Engineer: The target is a DUF6968 family protein from Nocardia xishanensis, possibly a single domain of it: MSAIPGGVIASKGVAGDGREMFIEVDRPAEVDGGARCGFRIDGRGEWSVPGVDGLAALYAALLRVGELLAQAKAAAGHIRFAGPAERGVPMSAVEEAVIGVDGIVAGRAFEFDGREHTVWIGRPFAHENGSIMLCPFVVDDREQAVASGWDGIGALLTALRMISAWLCLPEDWPLTCPPLRADTTST

The starting minibinder is: MKEKLQQLIEDNMLSSLPEYEEAVENGEYDDYFEGFDEEEIKEKIYEIVIESARIVLEIMVKKIVKDPDEKDEIIDEIMEIVRKVLKKEMR

In silico complex, binder last:
């Protein structure tokens, strides 16, 4: 079983300078020595952000998106979002939001404060009411939960922050608390 | 169990609130808030965040609590606390 390679996992529309900017974040991909997470901003460029694993690469990519939006806002003086473009499958329940193997975006087994933990984060999806995005995640292979956000980027960030709060991790997790072992199954 | 659920819902709410506030600042809600004054916008953000937190809570409670009446009681109890926390945060 493998993660579905490629493809957008989250997106956000932003209007500025009289034109719309469309941000797409890709599923992290494993590479030798870690992972990379790509994103693009229509009309501005494409980026690939490295990390020690998919979770680190994803988070670093989301931080870079925020930096680029802040730079664009400062330069334009006014930015208006065009609204999110959502591609997720609508879901209505935790059982339906359970992360299957094909739905895993990123995960990590790591040690903190003398304890081992596992975390898995899934693909954001649209709630049935169409007004929010949900991001499923699992802590320690049994504590399933969801995070919410206005768009998939927000839901991913909220999920990461909820995991950090739940396990009392440092604020810059997942850039810290590296995986217990390097990924040896890169294919 | 109730304490873990309450904390998790508070974390979801408090983690997502800055994103909603930034989205409003960036104009993402301009069409939605046409004609609203500043207090009306603030009240609407509060409602959106509360609705989102309730949706997350309902999803989580469905898996943990078997008795339908106990489920509703837990949801109502936690949401009462969450509303107070959010009002304090948004003042």
């Amino acid at each position: 079983m493998s993660a579905i390679p490629g493809g957008v996992i989250a997106s956000k529309g932003v209007a500025g300078d009289g034109r719309e900017m469309f941000i797409e974040v890709d599923r992290p991909a494993e590479v030798d020595g870690g992972a990379r997470c790509g994103f693009r901003i229509d009309g501005r460029g494409e980026w690939s952000v490295p990390g020690v694993d998919g979770l680190a690469a994803l988070y670093a990519a989301l931080l870079r998106v925020g930096e680029l939006l802040a730079q664009a806002k400062a330069a334009a003086g006014h930015i208006r979002f065009a609204g999110p473009a959502e591609r997720g499958v609508p879901m209505s329940a935790v059982e339906e939001a359970v992360i299957g193997v094909d739905g895993i975006v990123a995960g990590r087994a790591f040690e903190f404060d003398g304890r081992e933990h596992t975390v898995w984060i899934g693909r954001p999806f649209a709630h049935e009411n169409g007004s929010i995005m949900l991001c499923p995640f699992v802590v320690d292979d049994r504590e399933q939960a969801v995070a919410s956000g206005w768009d998939g980027i927000g839901a991913l960030l909220t999920a990461l922050r909820m995991i950090s709060a739940w396990l009392c991790l440092p604020e810059d997790w997942p850039l810290t608390c590296p995986p217990l072992r390097a990924d040896t199954t890169s294919t | 169990m109730k304490e873990k659920l309450q904390q998790l819902i508070e974390d979801n709410m408090l983690s997502s609130l800055p994103e909603y506030e930034e989205a409003v600042e960036n104009g993402e809600y301009d069409d939605y808030f046409e004609g609203f004054d500043e207090e009306e916008i603030k009240e609407k953000i509060y409602e959106i965040v509360i609705e989102s937190a309730r949706i997350v809570l309902e999803i989580m409670v469905k898996k943990i609590v078997k008795d339908p009446d106990e489920k509703d009681e837990i949801i109502d109890e936690i949401m009462e606390i969450v509303r107070k926390v959010l009002k304090k945060e948004m003042r």

Analyst: All the structures and outcomes here come from computational prediction, not from laboratory measurement.

Engineer: Can I order the binder with valine 56 to serine without worrying about losing binding?

Analyst: No, predicted binding drops sharply. Val56, in the binder's third helix, rests against Val146 on a target strand. With serine, no reliable binding arrangement emerges. A small polar side chain probably cannot replace that hydrophobic contact, so the starting sequence remains the working design.

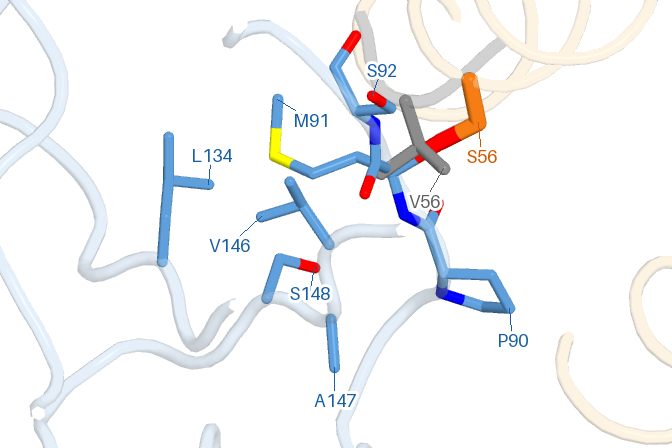
Valine 56 to serine near target Val146, Ala147 and Ser148, with the old side chain gray, the new one orange and target residues blue. These views use one predicted model apiece and draw its polar contacts as dashes; the text goes by what most predictions agree on, which may be fewer bonds.

Engineer: How would you tag the asparagine 12 to tyrosine variant: better, worse or tie?

Analyst: Far worse, by prediction. Asn12, in the binder's first helix, hydrogen-bonds to both the backbone and side chain of target Ser148 and lies against Met162. The tyrosine variant has no dependable placement on the target, perhaps because a ring cannot reproduce the amide's fit and bonding. Asn12 stays.

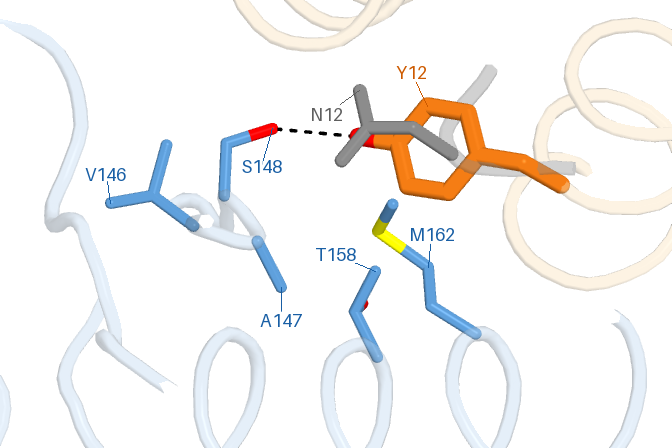
Asparagine 12 to tyrosine, with target Ser148, Thr158 and Met162.

Engineer: Which way does serine 16 to asparagine shift affinity?

Analyst: Upward; predicted affinity rises. Ser16, also in the first helix, only grazes target Ser148 and Thr158. Asparagine hydrogen-bonds to both, including the Ser148 backbone. The longer amide seems to reach partners that the short hydroxyl misses. This variant becomes the working design.

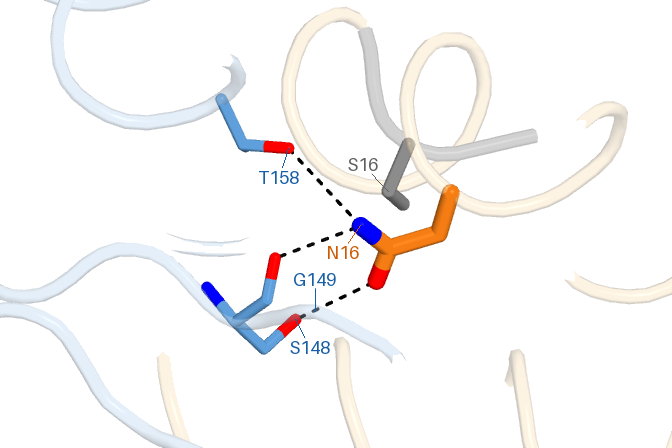
Serine 16 to asparagine, with target Ser148, Gly149 and Thr158.

Engineer: Can I order aspartate 11 to alanine without losing binding?

Analyst: Yes, binding is expected to improve. First-helix Asp11 only brushes target Arg161 and Ala165 in the working design. Alanine nestles against target Met162, and binder Ser15 gains a hydrogen bond to Arg161. A small, helix-friendly nonpolar residue plausibly suits this spot better than an underused charge. Ala11 is carried forward.

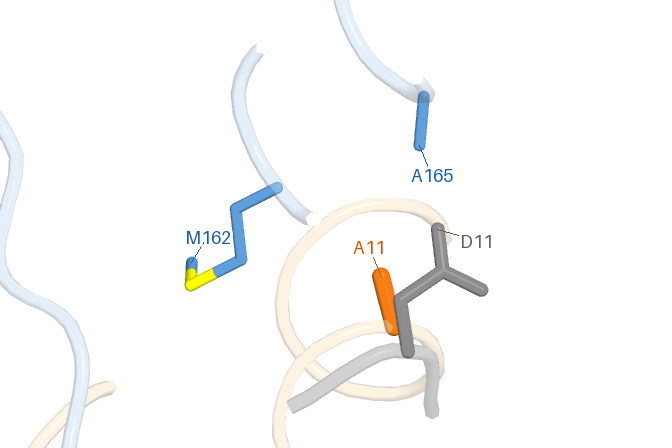
Aspartate 11 to alanine, with target Met162 and Ala165.

Engineer: Is tyrosine 32 to phenylalanine better, worse or a tie?

Analyst: A predicted tie. Tyr32, in a binder loop, leans on target Trp150. Phenylalanine makes no consistent contact, and binder Tyr29 loses touch with target Phe81. These losses apparently cost little, but the working design keeps tyrosine.

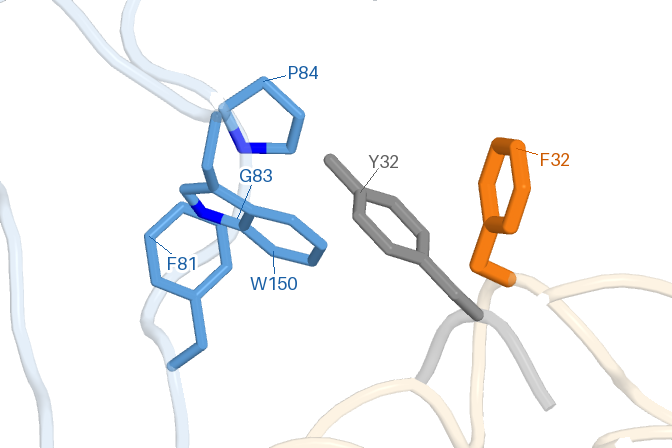
Tyrosine 32 to phenylalanine, with target Phe81, Gly83 and Trp150.

Engineer: In which direction does leucine 8 to tyrosine move affinity?

Analyst: Downward; modelled affinity falls. First-helix Leu8 sits against target Met162 and Trp166. Tyrosine keeps those contacts and adds Phe137 and Ala145, while binder Glu19 gains a salt bridge to target Arg161. However, binder Lys4 loses its hydrogen bond to the Trp166 backbone, and binder Glu22 its salt bridge to target Lys73. The ring may disturb the wider fit, so Leu8 stays.

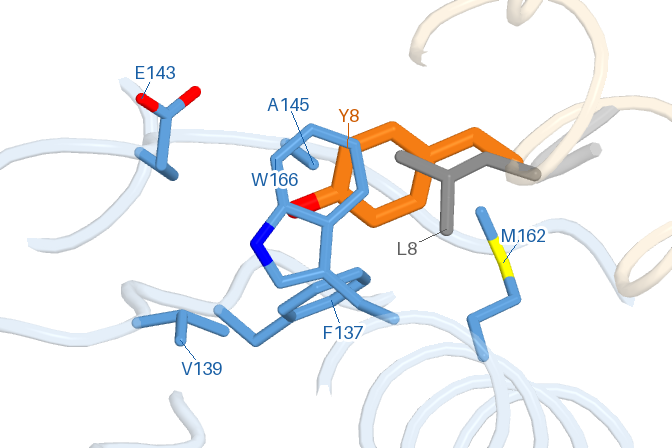
Leucine 8 to tyrosine, with target Phe137, Ala145, Met162 and Trp166.

Engineer: Is valine 56 to methionine safe to order?

Analyst: No, the computed loss of binding is large. Binder Val56 lies along target Val146, Ala147 and Ser148. Methionine touches Ala145, Val146 and Met162 instead, and the binder shifts, trading contacts around target Trp150 and losing the Lys73 salt bridge. Being hydrophobic is apparently not enough without valine's compact shape. The substitution is dropped.

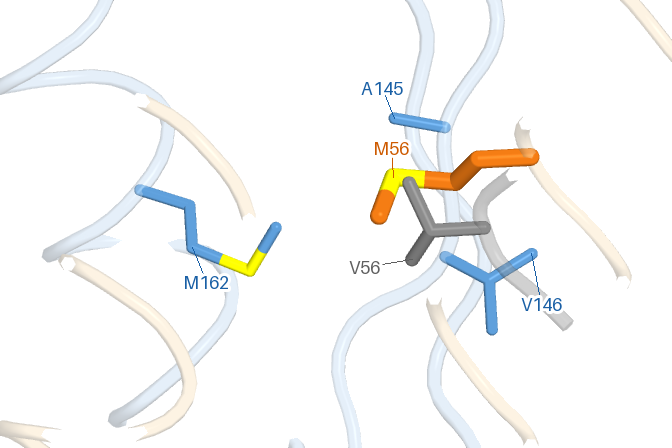
Valine 56 to methionine, with target Ala145, Val146 and Met162 and the old binder overlaid on the new pose.

Engineer: What tag does isoleucine 55 to valine get?

Analyst: Tie, according to the prediction. Third-helix Ile55 contacts target His127 and Ile132, while valine reaches only His127. A slightly smaller branched hydrophobe seems adequate here, though the working design retains Ile55.

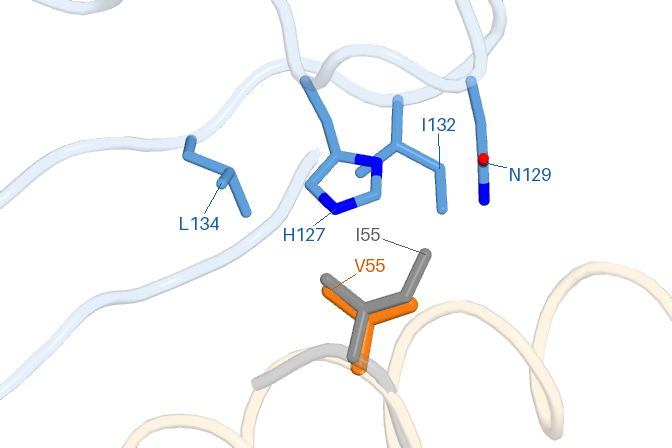
Isoleucine 55 to valine, with target His127, Ile132 and Leu134.

Engineer: Where does glutamate 28 to aspartate take affinity?

Analyst: Neither up nor down; predicted affinity is about unchanged. Glu28, in a binder loop, lies against target Ile79, Arg80 and Phe81. The shorter aspartate just skims Phe81, and binder Tyr29 loses its Phe81 contact. This packing probably contributes little. Glu28 stays.

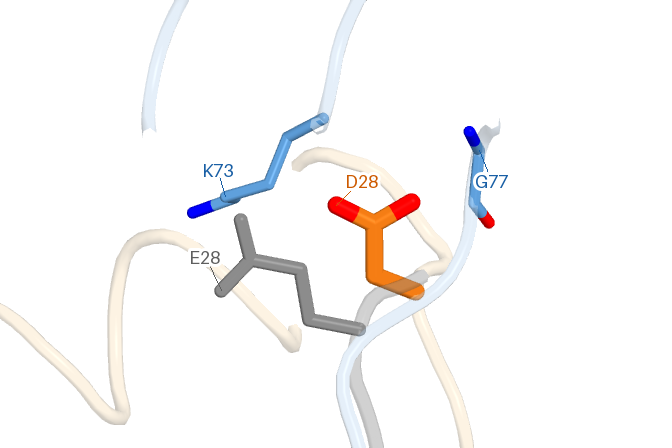
Glutamate 28 to aspartate, with target Lys73 and Gly77 and the old binder overlaid on the new pose.

Engineer: Can I order serine 52 to alanine and keep binding?

Analyst: Yes, binding is predicted to hold steady. Third-helix Ser52 touches target Ile132 and hydrogen-bonds to Ser148, and alanine keeps only the Ile132 contact. The Lys73 salt bridge also goes, but binder Asn16 and Glu51 gain hydrogen bonds to target Ser148 and Asn129, respectively, which may compensate. The working design keeps serine.

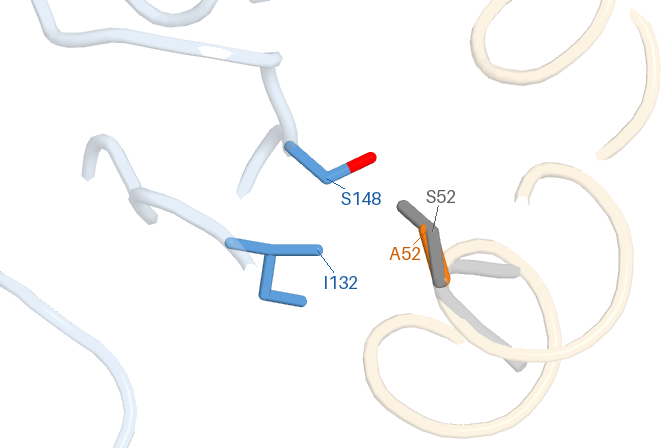
Serine 52 to alanine, with target Ile132 and Ser148.

Engineer: Better, worse or tie for glutamate 19 to aspartate?

Analyst: Better, as modelled. Glu19, in the loop after the binder's first helix, hardly reaches target Trp150, and aspartate has no stable contact, so the benefit is probably indirect. Binder Asn16 gains a hydrogen bond to target Ser148, plus packing and a backbone hydrogen bond with Trp150, although binder Tyr20 and Glu28 lose some packing. Asp19 joins the working design.

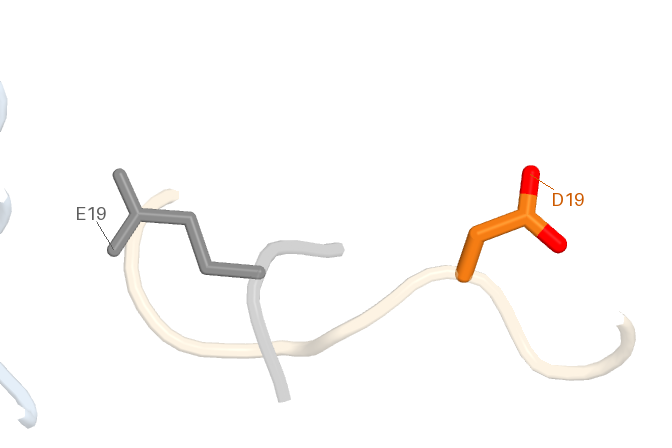
Glutamate 19 to aspartate, with the old binder overlaid on the new pose and no target residue near enough to draw.

Engineer: How does affinity respond to lysine 63 to phenylalanine?

Analyst: It is expected to fall. Third-helix Lys63 rests on target Gln144, and phenylalanine touches Ala145 as well. Some contacts appear elsewhere, but binder Asn16 loses hydrogen bonds to target Ser148 and Trp150, and binder Leu8 leaves target Ala165. The added packing may not repay those losses. Lys63 stays.

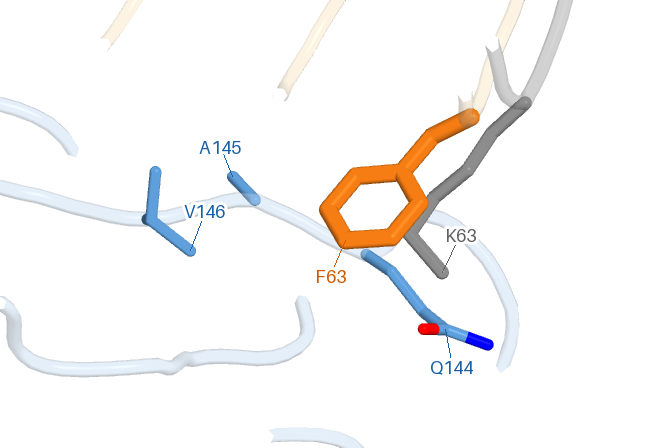
Lysine 63 to phenylalanine, with target Gln144, Ala145 and Val146.

Engineer: Could I order asparagine 26 to glutamine without weakening binding?

Analyst: Yes, predicted binding stays about level. Asn26, in the binder's second helix, lies against target His78 and makes a backbone hydrogen bond to it. Glutamine bonds to target Lys73 instead. That looks like an even exchange of polar partners, and the working design is unchanged.

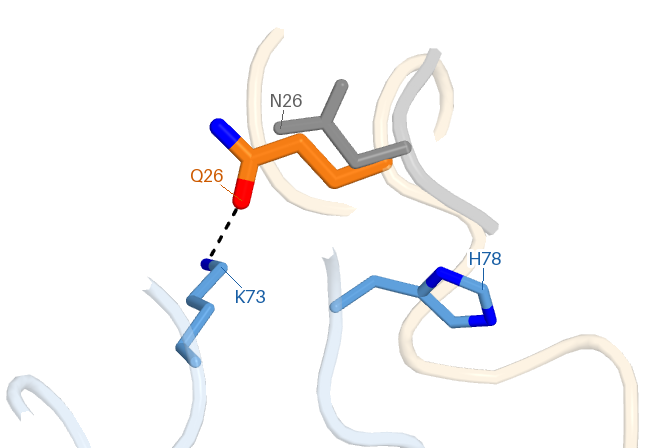
Asparagine 26 to glutamine, with target Lys73 and His78.

Engineer: How do you tag valine 56 to tyrosine?

Analyst: Far worse in the prediction. Tyrosine gives up binder Val56's contacts with target Ala147 and Ser148, keeps Val146 and reaches Met162. The binder moves, and its Asn16 loses a hydrogen bond to Ser148 while gaining one to target Thr158. Together with serine and methionine, this suggests a site closely matched to valine, which stays.

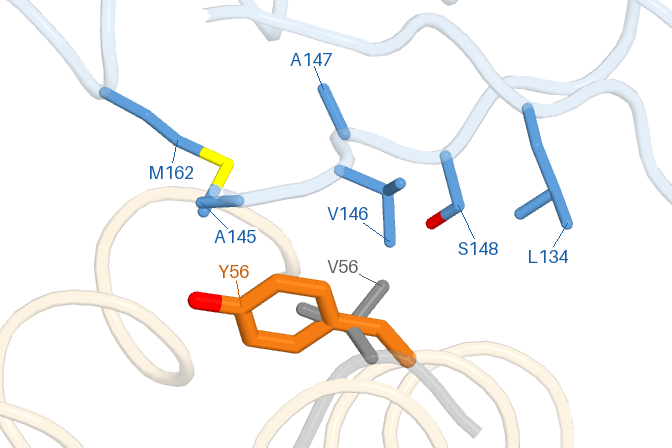
Valine 56 to tyrosine, with target Val146, Ala147, Ser148 and Met162.

Engineer: Which way does isoleucine 48 to glutamine push affinity?

Analyst: Neither way; computed affinity is much the same. Third-helix Ile48 lies on target Trp150. Glutamine preserves that contact and hydrogen-bonds to the target's Ser131 backbone. Binder Asn16 gains a bond to target Thr158, while binder Ile55 leaves target Leu134. The position seems to tolerate polarity, but the substitution is not carried forward.

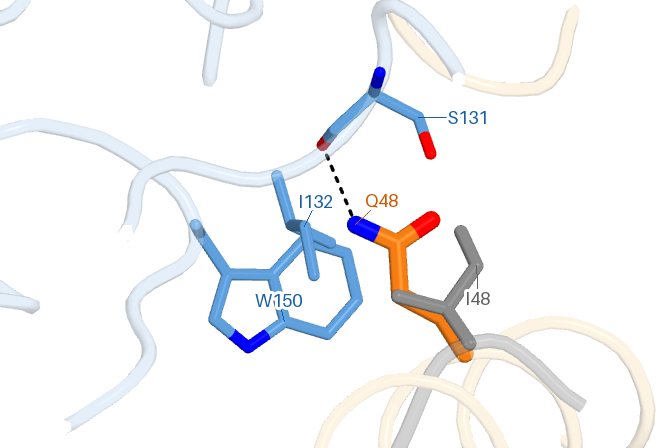
Isoleucine 48 to glutamine, with target Ser131, Ile132 and Trp150.

Engineer: Can I order isoleucine 55 to glutamine without worrying about binding?

Analyst: No, binding is predicted to drop. Binder Ile55 now covers target His127, Ile132 and Leu134. Glutamine exchanges these for a hydrogen bond to target Asn129, and binder Asn16 loses bonds to target Ser148 and Trp150. Since valine is tolerated, this largely nonpolar patch probably prefers a hydrophobic partner. Ile55 stays.

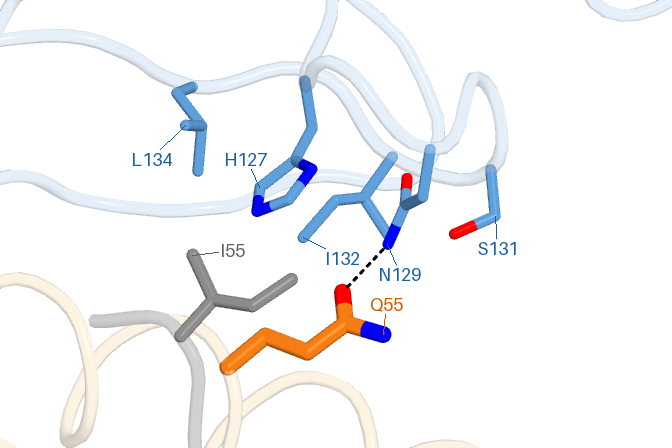
Isoleucine 55 to glutamine, with target His127, Asn129, Ile132 and Leu134.

Engineer: Is asparagine 12 to threonine better, worse or a tie?

Analyst: Predicted to be far worse. Threonine keeps binder Asn12's contact with target Thr158 but loses Met162 and the hydrogen bonds to Ser148. Binder Leu8, Asn16 and Met60 also lose packing. With both a small polar residue and a large aromatic faring badly, the amide's reach and bonding geometry probably matter. Asn12 stays.

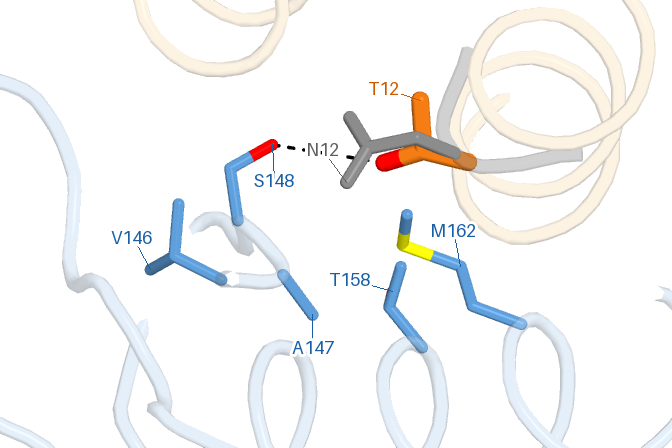
Asparagine 12 to threonine, with target Ser148, Thr158 and Met162.

Engineer: Which design comes out best overall?

Analyst: The one combining serine 16 to asparagine, aspartate 11 to alanine and glutamate 19 to aspartate. It is predicted to bind far better than the start, with a confidently modelled interface: MKEKLQQLIEANMLSNLPDYEEAVENGEYDDYFEGFDEEEIKEKIYEIVIESARIVLEIMVKKIVKDPDEKDEIIDEIMEIVRKVLKKEMR

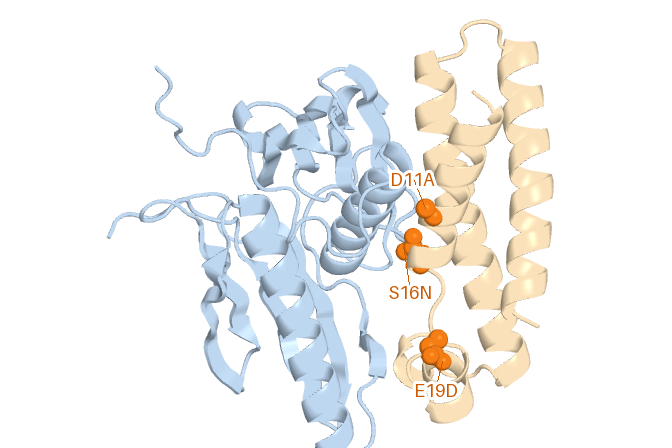
The final complex, with the target pale blue, the binder pale orange and side chains that differ from the start as orange spheres.

Engineer: What does this target want from a binder?

Analyst: The predictions favor close complementarity to the target strand running from Val146 to Ser148. That means a compact valine at binder position 56, and asparagines at 12 and 16 to hydrogen-bond with Ser148. On either side, they favor leucine at binder position 8 against target Met162 and Trp166, and a branched hydrophobe at 55 by target His127 and Ile132. Alanine is preferred to aspartate at binder position 11, and aspartate to glutamate at 19, probably indirectly.

Binder positions 26, 28, 32, 48 and 52 each tolerate the substitution tried, without a predicted gain. The changes to avoid are replacing Asn12 or Val56, putting glutamine at 55, and adding aromatic bulk at 8 or 63, where extra local contact comes with losses elsewhere and weaker predicted binding.